Side-chain changes in an antibody Fv against a plasmid maintenance killer protein

The target was a bacterial plasmid maintenance system killer protein, or possibly one domain of it. Its site spanned loops, strands and part of a helix, and mixed acidic side chains with hydrophobic ones.

Target sequence: MIINFADKVTEDIFNGLDSKAARSVPQTIWRTAVRKLDMINAAAEIRDLRVPPANRLEKLKGNLSDFYSIRINDQYRIIFRWNNHNAEDVLITDYH

Starting Fv: VH: QVQLQESGPGLVKPSETLSLTCTVSGFSISRYNSHWVRQAPGKGLEWLGVIKSSGGALYNTPFTSRLTISVDTSKNQFSLKLSSVTAADTAVYYCARDEALAYDHWGQGTLVTVSS VL: EIVLTQSPDFQSVTPKEKVTITCRASQSISTILHWYQQKPDQSPKLLIKHAYSLQSGIPSRFSGSGSGTDFTLTINSLEAEDAATYYCQQTFADPVTFGQGTKLEIK

Folding the sequences together gives this model.
Amino acid sequence: MIINFADKVTEDIFNGLDSKAARSVPQTIWRTAVRKLDMINAAAEIRDLRVPPANRLEKLKGNLSDFYSIRINDQYRIIFRWNNHNAEDVLITDYH
Amino acid sequence: QVQLQESGPGLVKPSETLSLTCTVSGFSISRYNSHWVRQAPGKGLEWLGVIKSSGGALYNTPFTSRLTISVDTSKNQFSLKLSSVTAADTAVYYCARDEALAYDHWGQGTLVTVSS
Amino acid sequence: EIVLTQSPDFQSVTPKEKVTITCRASQSISTILHWYQQKPDQSPKLLIKHAYSLQSGIPSRFSGSGSGTDFTLTINSLEAEDAATYYCQQTFADPVTFGQGTKLEIK
Repeated sequence: MIINFADKVTEDIFNGLDSKAARSVPQTIWRTAVRKLDMINAAAEIRDLRVPPANRLEKLKGNLSDFYSIRINDQYRIIFRWNNHNAEDVLITDYH
Repeated sequence: QVQLQESGPGLVKPSETLSLTCTVSGFSISRYNSHWVRQAPGKGLEWLGVIKSSGGALYNTPFTSRLTISVDTSKNQFSLKLSSVTAADTAVYYCARDEALAYDHWGQGTLVTVSS
Repeated sequence: EIVLTQSPDFQSVTPKEKVTITCRASQSISTILHWYQQKPDQSPKLLIKHAYSLQSGIPSRFSGSGSGTDFTLTINSLEAEDAATYYCQQTFADPVTFGQGTKLEIK
């Protein structure tokens, strides 16, 4: 379950709000982003996010070692912390 | 209310160990990554390192041989020890809370002067 | 190590003007860049997180933009209290680094 978001931009997109904050992320990816956020919110265990394989689930390293990543597309990812059964600090980020 | 407070000696002799403690309130230190940052007088910000909520530490490269960051979760505190100090270590030392990769709360800072 | 280069180093500005400060990263850091304000004898204060997300309690005249390597902090109508030094920070890669700072003064 998603407990919180790292910023208002990601929160507004997850909640379906067409806000000025949400428009910092291109609207063309919003449908896919919401679908991926819904997968994170529904996951009981981190390994549930290995499916579909297009998620490219990975645990990040170094300063980001508390975070996992799944892909929205070739440019955008969702990163998040995973504690017990919950996702925390969920963030849509431009991978470029 | 989230607060961080640095404490420790303001004067340290060359070659000795600088020791600081950050006491936090309004949150549990075990739930956040906690950082040390310093600022030499009139200079910019320099990251020293982090103690992660998971218990691991990472240090900035120039400090890997001299720096230890530790945590005492029962006291809601984390600490910095910097050995073999010189005048170049004179700075204001800040502790900071990491919330989703941004440092949303900082201590007020404590000046540490390295002088004979 | 990711070097953050701010421009300008210093700017003297008139109240109510628009101010733009840039931060360039030596390699892509996605949107994992934050902006801080530091007034004399004070600790840094978080203004913008993740390139463009306004921190709670920060006036809306502050905004941020950018991704990858080029980032901008904008103050849309400068107030006298905005005289400070501004730092960008990346937390994308180890080690964490800050820009060299941009000092704003009021004319």

Antibody residues carry the prefix H: (heavy chain) or L: (light chain) and are numbered sequentially along each chain; target residues have no prefix. All structures and all shifts in binding were computed, and none was checked by experiment.

In the starting model, H:N33, H:K52 and the L:T91 backbone formed hydrogen bonds with the loop running from G62 to D66, while H:L101 lay against L64 and F67. CDR-L1 followed the target's C-terminal stretch, T93 to H96, and CDR-L2 faced D7, V9, S24 and L91. Each mutant was compared with the parent sequence, meaning the best design up to that point.

1. H:K52→T, in CDR-H2, left computed binding about level. Lysine had donated hydrogen bonds to S65 and the G62 backbone, which the shorter threonine scarcely reached. Its neighbours may have compensated: H:S53 took over the bond to D66 from H:N33, which turned to the N63 backbone. The parent sequence stayed as it was.

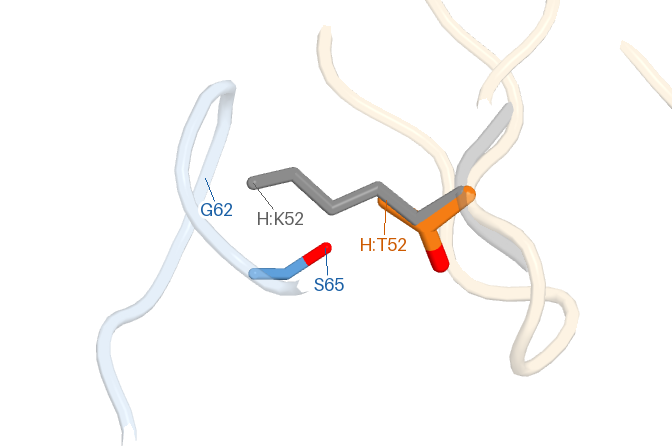
H:K52→T beside G62 and S65, with the old binder overlaid on the new pose, the old side chain gray, the new one orange and target residues blue. Each close-up shows one of several predicted models, with close polar atoms joined by dashes; the text follows the consensus of the predictions, so the two can differ.

2. With L:D94→S, in CDR-L3, computed binding went up. Aspartate had only grazed G62 and N63, and serine merely brushed N63. Elsewhere, H:K52 and L:S30 lost hydrogen bonds to the target backbone, so the contacts did not explain the gain. Removing an unpaired charge from the rim may have lowered the cost of shedding water. This mutant became the parent sequence.

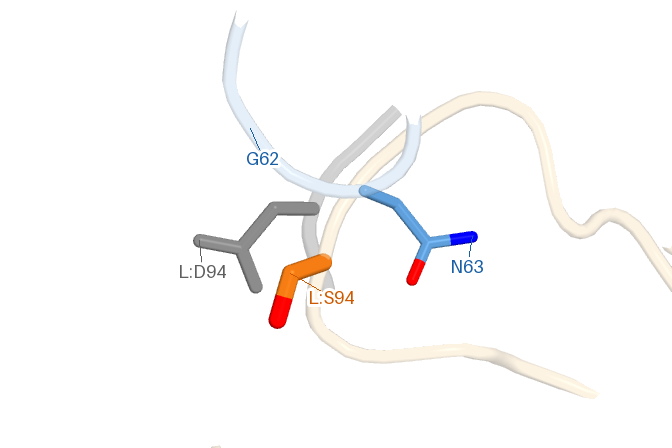
L:D94→S, shown with target residues G62 and N63.

3. L:S30→R, in CDR-L1, was far inferior by the score. Serine had rested against Y95, whereas the arginine mutant could not be placed reliably on the target. The long side chain may have lacked room beside the C-terminal stretch. Serine was retained.

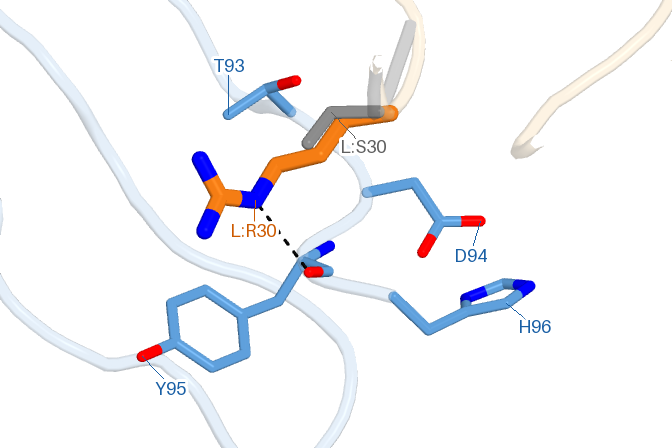
L:S30→R, shown with target residues T93, D94, Y95 and H96.

4. H:K52→V made the antibody much less likely to bind, by the model, and was dropped. It removed the amine that had bonded to S65, and no dependable pose emerged. Similarly shaped threonine had been tolerated, so polarity may have mattered here, although that comparison involved a different parent sequence.

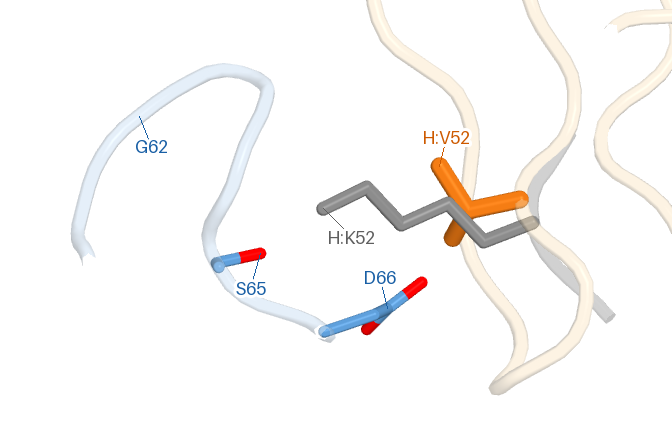
H:K52→V, with G62, S65 and D66 of the target.

5. H:R31→K, in CDR-H1, made no appreciable difference to computed binding. Arginine formed a salt bridge with E88 in the parent sequence, while lysine found no lasting partner. That bridge probably contributed little, as is common for ion pairs exposed to water. Arginine stayed.

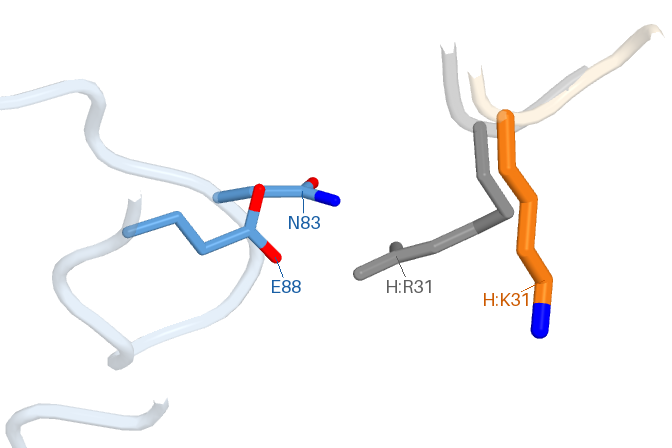
H:R31→K, with N83 and E88 of the target.

6. Computed binding went down sharply with L:I32→K/L:Y52→L. The CDR-L1 isoleucine had touched L64, and the CDR-L2 tyrosine had lain against V9 and S24; the mutant gave no trustworthy pose. Placing a charge against hydrophobic L64 was a plausible cause, but neither mutation was tested alone. Neither was kept.

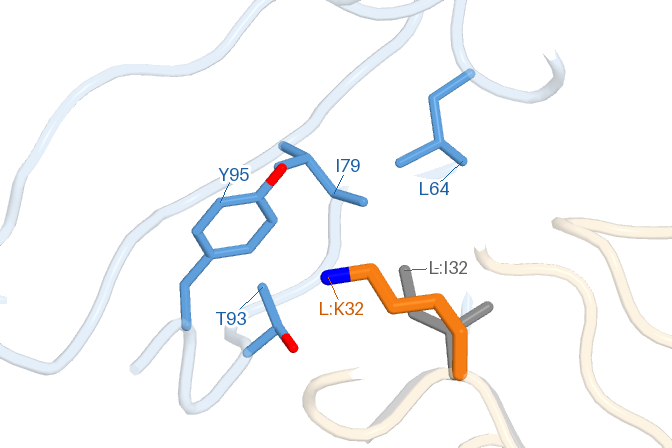
L:I32→K with L64, I79, T93 and Y95, the mutant overlaid on the earlier design's pose.

7. L:S53→G, in CDR-L2, was inferior by the score and was set aside. Serine had both leaned on D7 and hydrogen-bonded to it, whereas glycine held no consistent contact. Losing the side chain probably accounted for the decline, perhaps together with the extra flexibility that glycine gives a loop.

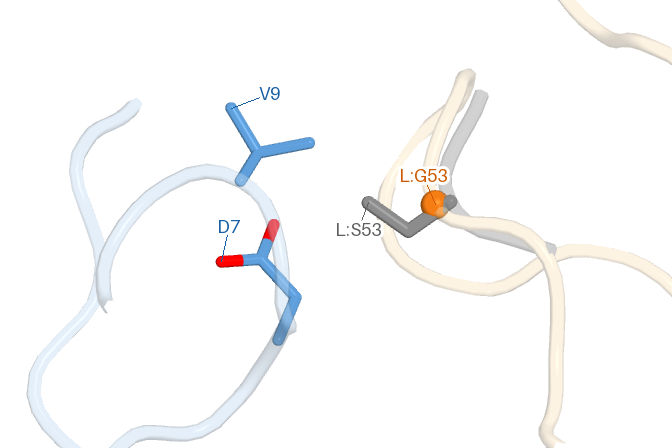
L:S53→G, shown with target residues D7 and V9.

8. H:D98→E/L:Y52→S was more likely to bind, by the model. In CDR-H3, aspartate had lacked a stable partner, but glutamate, one methylene longer, reached R81 and formed a salt bridge. The new serine gave up tyrosine's packing against V9 and S24 and only skimmed V9. Meanwhile, H:K52 traded its S65 bond for one to the N63 backbone and a salt bridge with D66, L:S30 regained the D94 backbone, and H:R31 released E88. This comparison could not divide the credit, and both mutations entered the parent sequence.

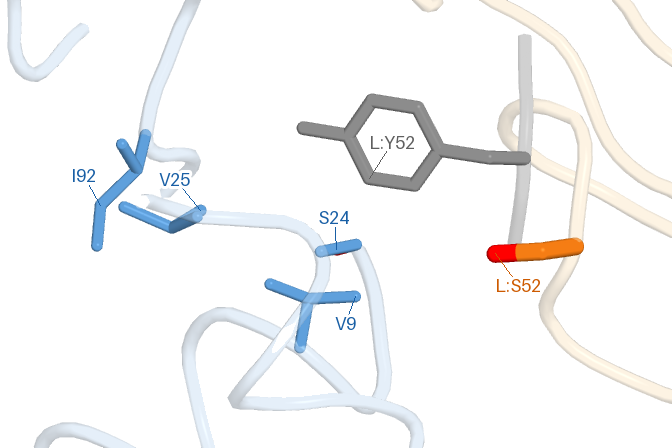
L:Y52→S, shown with target residues V9, S24, V25 and I92.

9. H:N33→D, in CDR-H1, sent computed binding steeply down. The asparagine amide had donated a hydrogen bond to D66. Aspartate, nearly identical in shape, instead set one negative charge beside another, and repulsion was the likely penalty. H:K52 also lost its bond to the N63 backbone. Asparagine was retained.

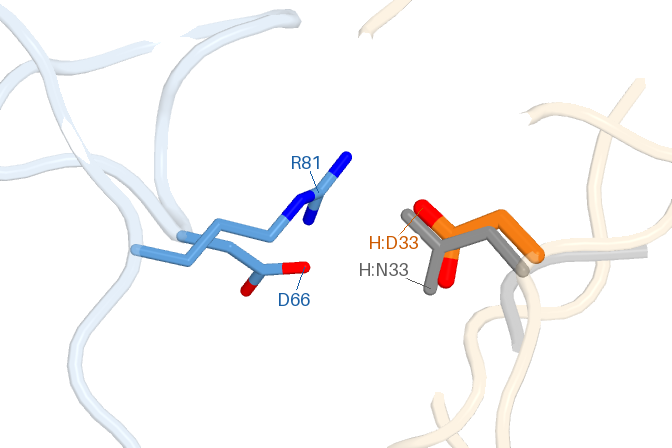
H:N33→D, with D66 and R81 of the target.

10. By the score, L:V96→Y in CDR-L3 was greatly inferior. Valine had made only glancing contact with N63, and with tyrosine the model settled on no convincing complex. This position usually lies near the junction of the two variable domains, so a large ring may have crowded either the neighbouring antibody loops or the target. Valine stayed.

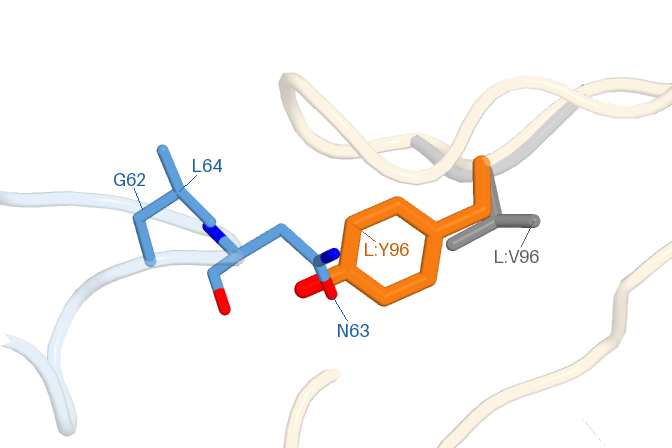
L:V96→Y with G62, N63 and L64, the mutant overlaid on the earlier design's pose.

11. H:K52→H was less likely to bind, by the model, and was not adopted. Histidine still touched D66 but reproduced neither lysine's salt bridge with it nor the hydrogen bond to the N63 backbone. Being shorter and mostly uncharged, it seemed unable to fill the role that lysine had acquired in this parent sequence.

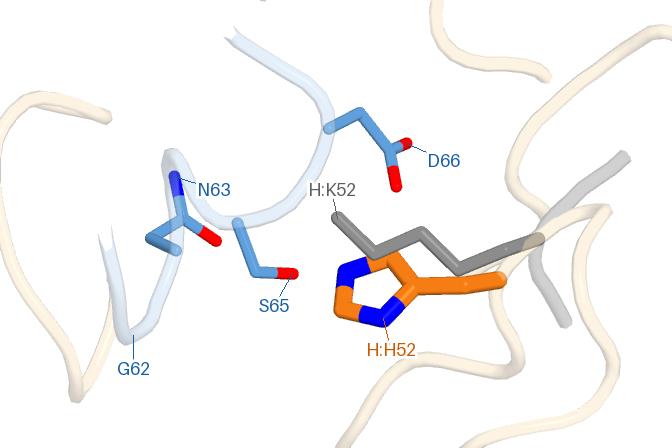
H:K52→H beside target loop residues G62, N63, S65 and D66.

12. For H:K52→R/L:S53→G, computed binding fell a long way. Arginine preserved the D66 salt bridge but bonded to S65 and the G62 backbone in place of N63. Glycine lost serine's contact with D7 and its hydrogen bond, which by then went to the K8 backbone. Since glycine alone had already been unfavourable, the loss could not be assigned simply to arginine. Both mutations were discarded.

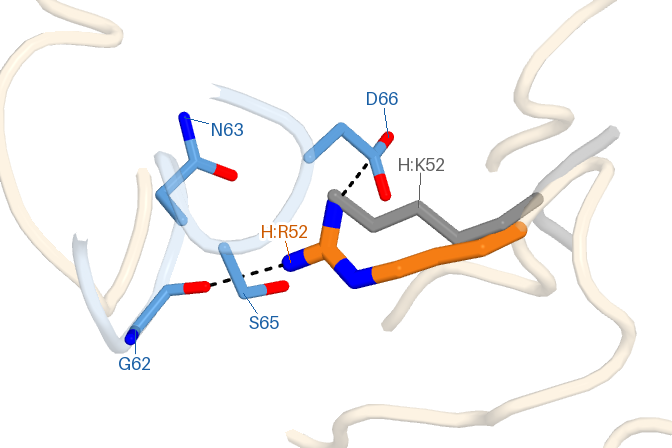
H:K52→R, shown with target residues G62, N63, S65 and D66.

13. H:K52→Y was far inferior to the parent sequence by the score. Tyrosine made a hydrogen bond to the G62 backbone but surrendered the interactions with N63 and D66, suggesting that a neutral ring was a poor substitute for a flexible cation. Added contacts from H:R31 to E88 and from L:S30 to T93 did not make up the difference, and lysine remained.

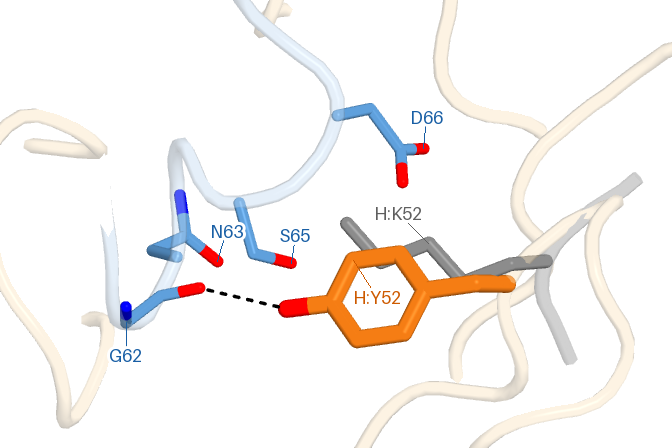
H:K52→Y, with G62, N63, S65 and D66 of the target.

14. Computed binding went down with H:S54→D/L:S53→K. The CDR-H2 serine had lightly touched D66, while aspartate made no persistent contact. The light-chain lysine bonded to the F5 backbone instead of engaging D7 and K8. The antibody shifted on the target, breaking the salt bridges from H:K52 to D66 and from H:E98 to R81, and leaving H:E98 near the like charge of D66. Either mutation could have driven the movement, and neither was carried forward.

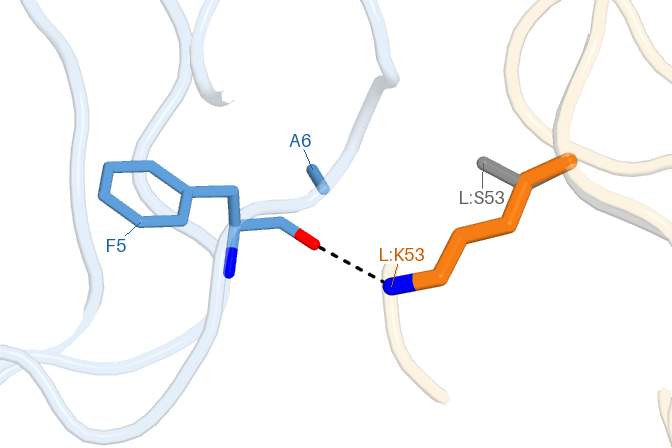
L:S53→K with F5 and A6, the old binder overlaid on the new pose.

15. L:S53→T was superior by the score and joined the parent sequence. Like serine, threonine lay against D7 and hydrogen-bonded to the K8 backbone, so no new contact explained the gain. Its extra methyl group may have improved the fit or steadied the hydroxyl in a useful orientation.

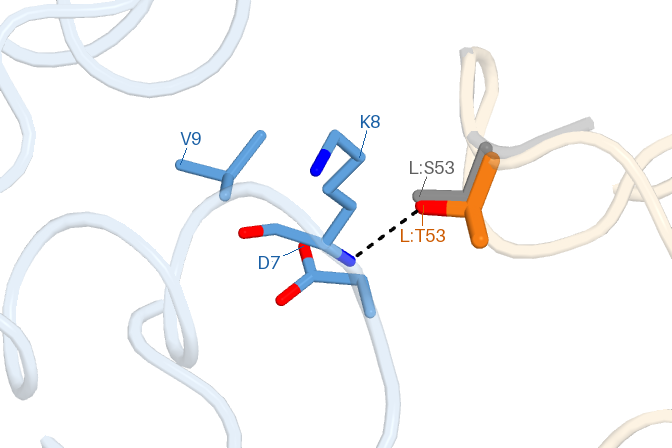
L:S53→T, shown with target residues D7, K8 and V9.

16. L:S52→Y left the antibody less likely to bind, by the model, so serine was kept. Tyrosine again packed against V9 and S24, where serine had hardly reached V9, and the contacts alone did not explain the decline. This reversal showed that serine was favoured in its own right once H:E98 and L:T53 were present, perhaps because a small residue let the rest of the interface seat better.

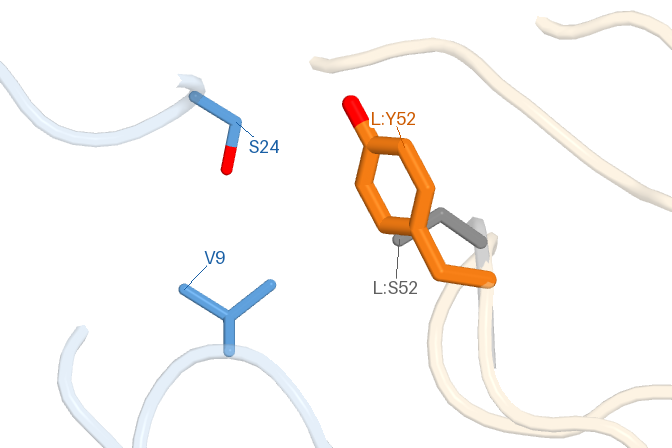
L:S52→Y, with V9 and S24 of the target.

The best design overall was mutant 15, which carried H:D98→E/L:Y52→S/L:S53→T/L:D94→S. Its computed binding was far above that of the starting Fv, and its interface was predicted with confidence.

Final Fv: VH: QVQLQESGPGLVKPSETLSLTCTVSGFSISRYNSHWVRQAPGKGLEWLGVIKSSGGALYNTPFTSRLTISVDTSKNQFSLKLSSVTAADTAVYYCAREEALAYDHWGQGTLVTVSS VL: EIVLTQSPDFQSVTPKEKVTITCRASQSISTILHWYQQKPDQSPKLLIKHASTLQSGIPSRFSGSGSGTDFTLTINSLEAEDAATYYCQQTFASPVTFGQGTKLEIK

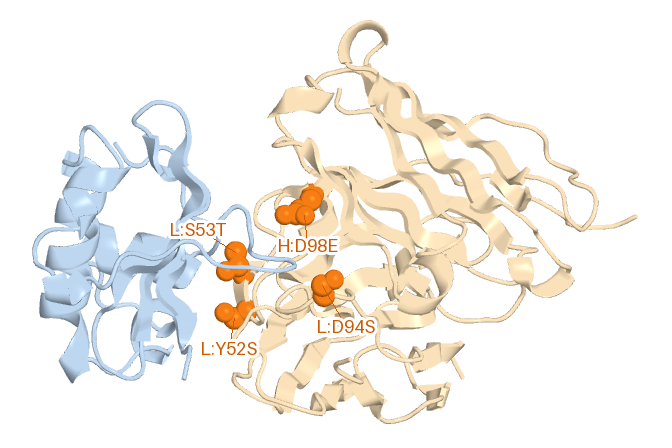
The whole final complex, with the target pale blue, the binder pale orange and the side chains that differ from the start as orange spheres.

Taken together, the predictions favoured a hydrogen-bond donor and a flexible positive charge facing D66: asparagine at H:33, and lysine at H:52, which also reached the N63 backbone. The best design paired R81 with a long acidic side chain at H:98, although that mutation was never tested alone. At L:53, a small hydroxyl-bearing residue suited D7 and the K8 backbone, threonine more than serine. Serine was also preferred to tyrosine at L:52 and to aspartate at L:94, despite making little contact at either position.

The packing in the final model came largely from H:L101 on L64 and F67, H:A100 on A6 and D89, L:I32 and L:H50 on L91, and L:F92 on Y95, though none of these was probed individually. L:S30 added hydrogen bonds to T93 and the D94 backbone. The predictions disfavoured an acid next to D66, valine or a ring at H:52, glycine at L:53, and bulky replacements at L:30, L:52 and L:96. What they favoured for this target was matched charges and compact polar side chains around a hydrophobic centre.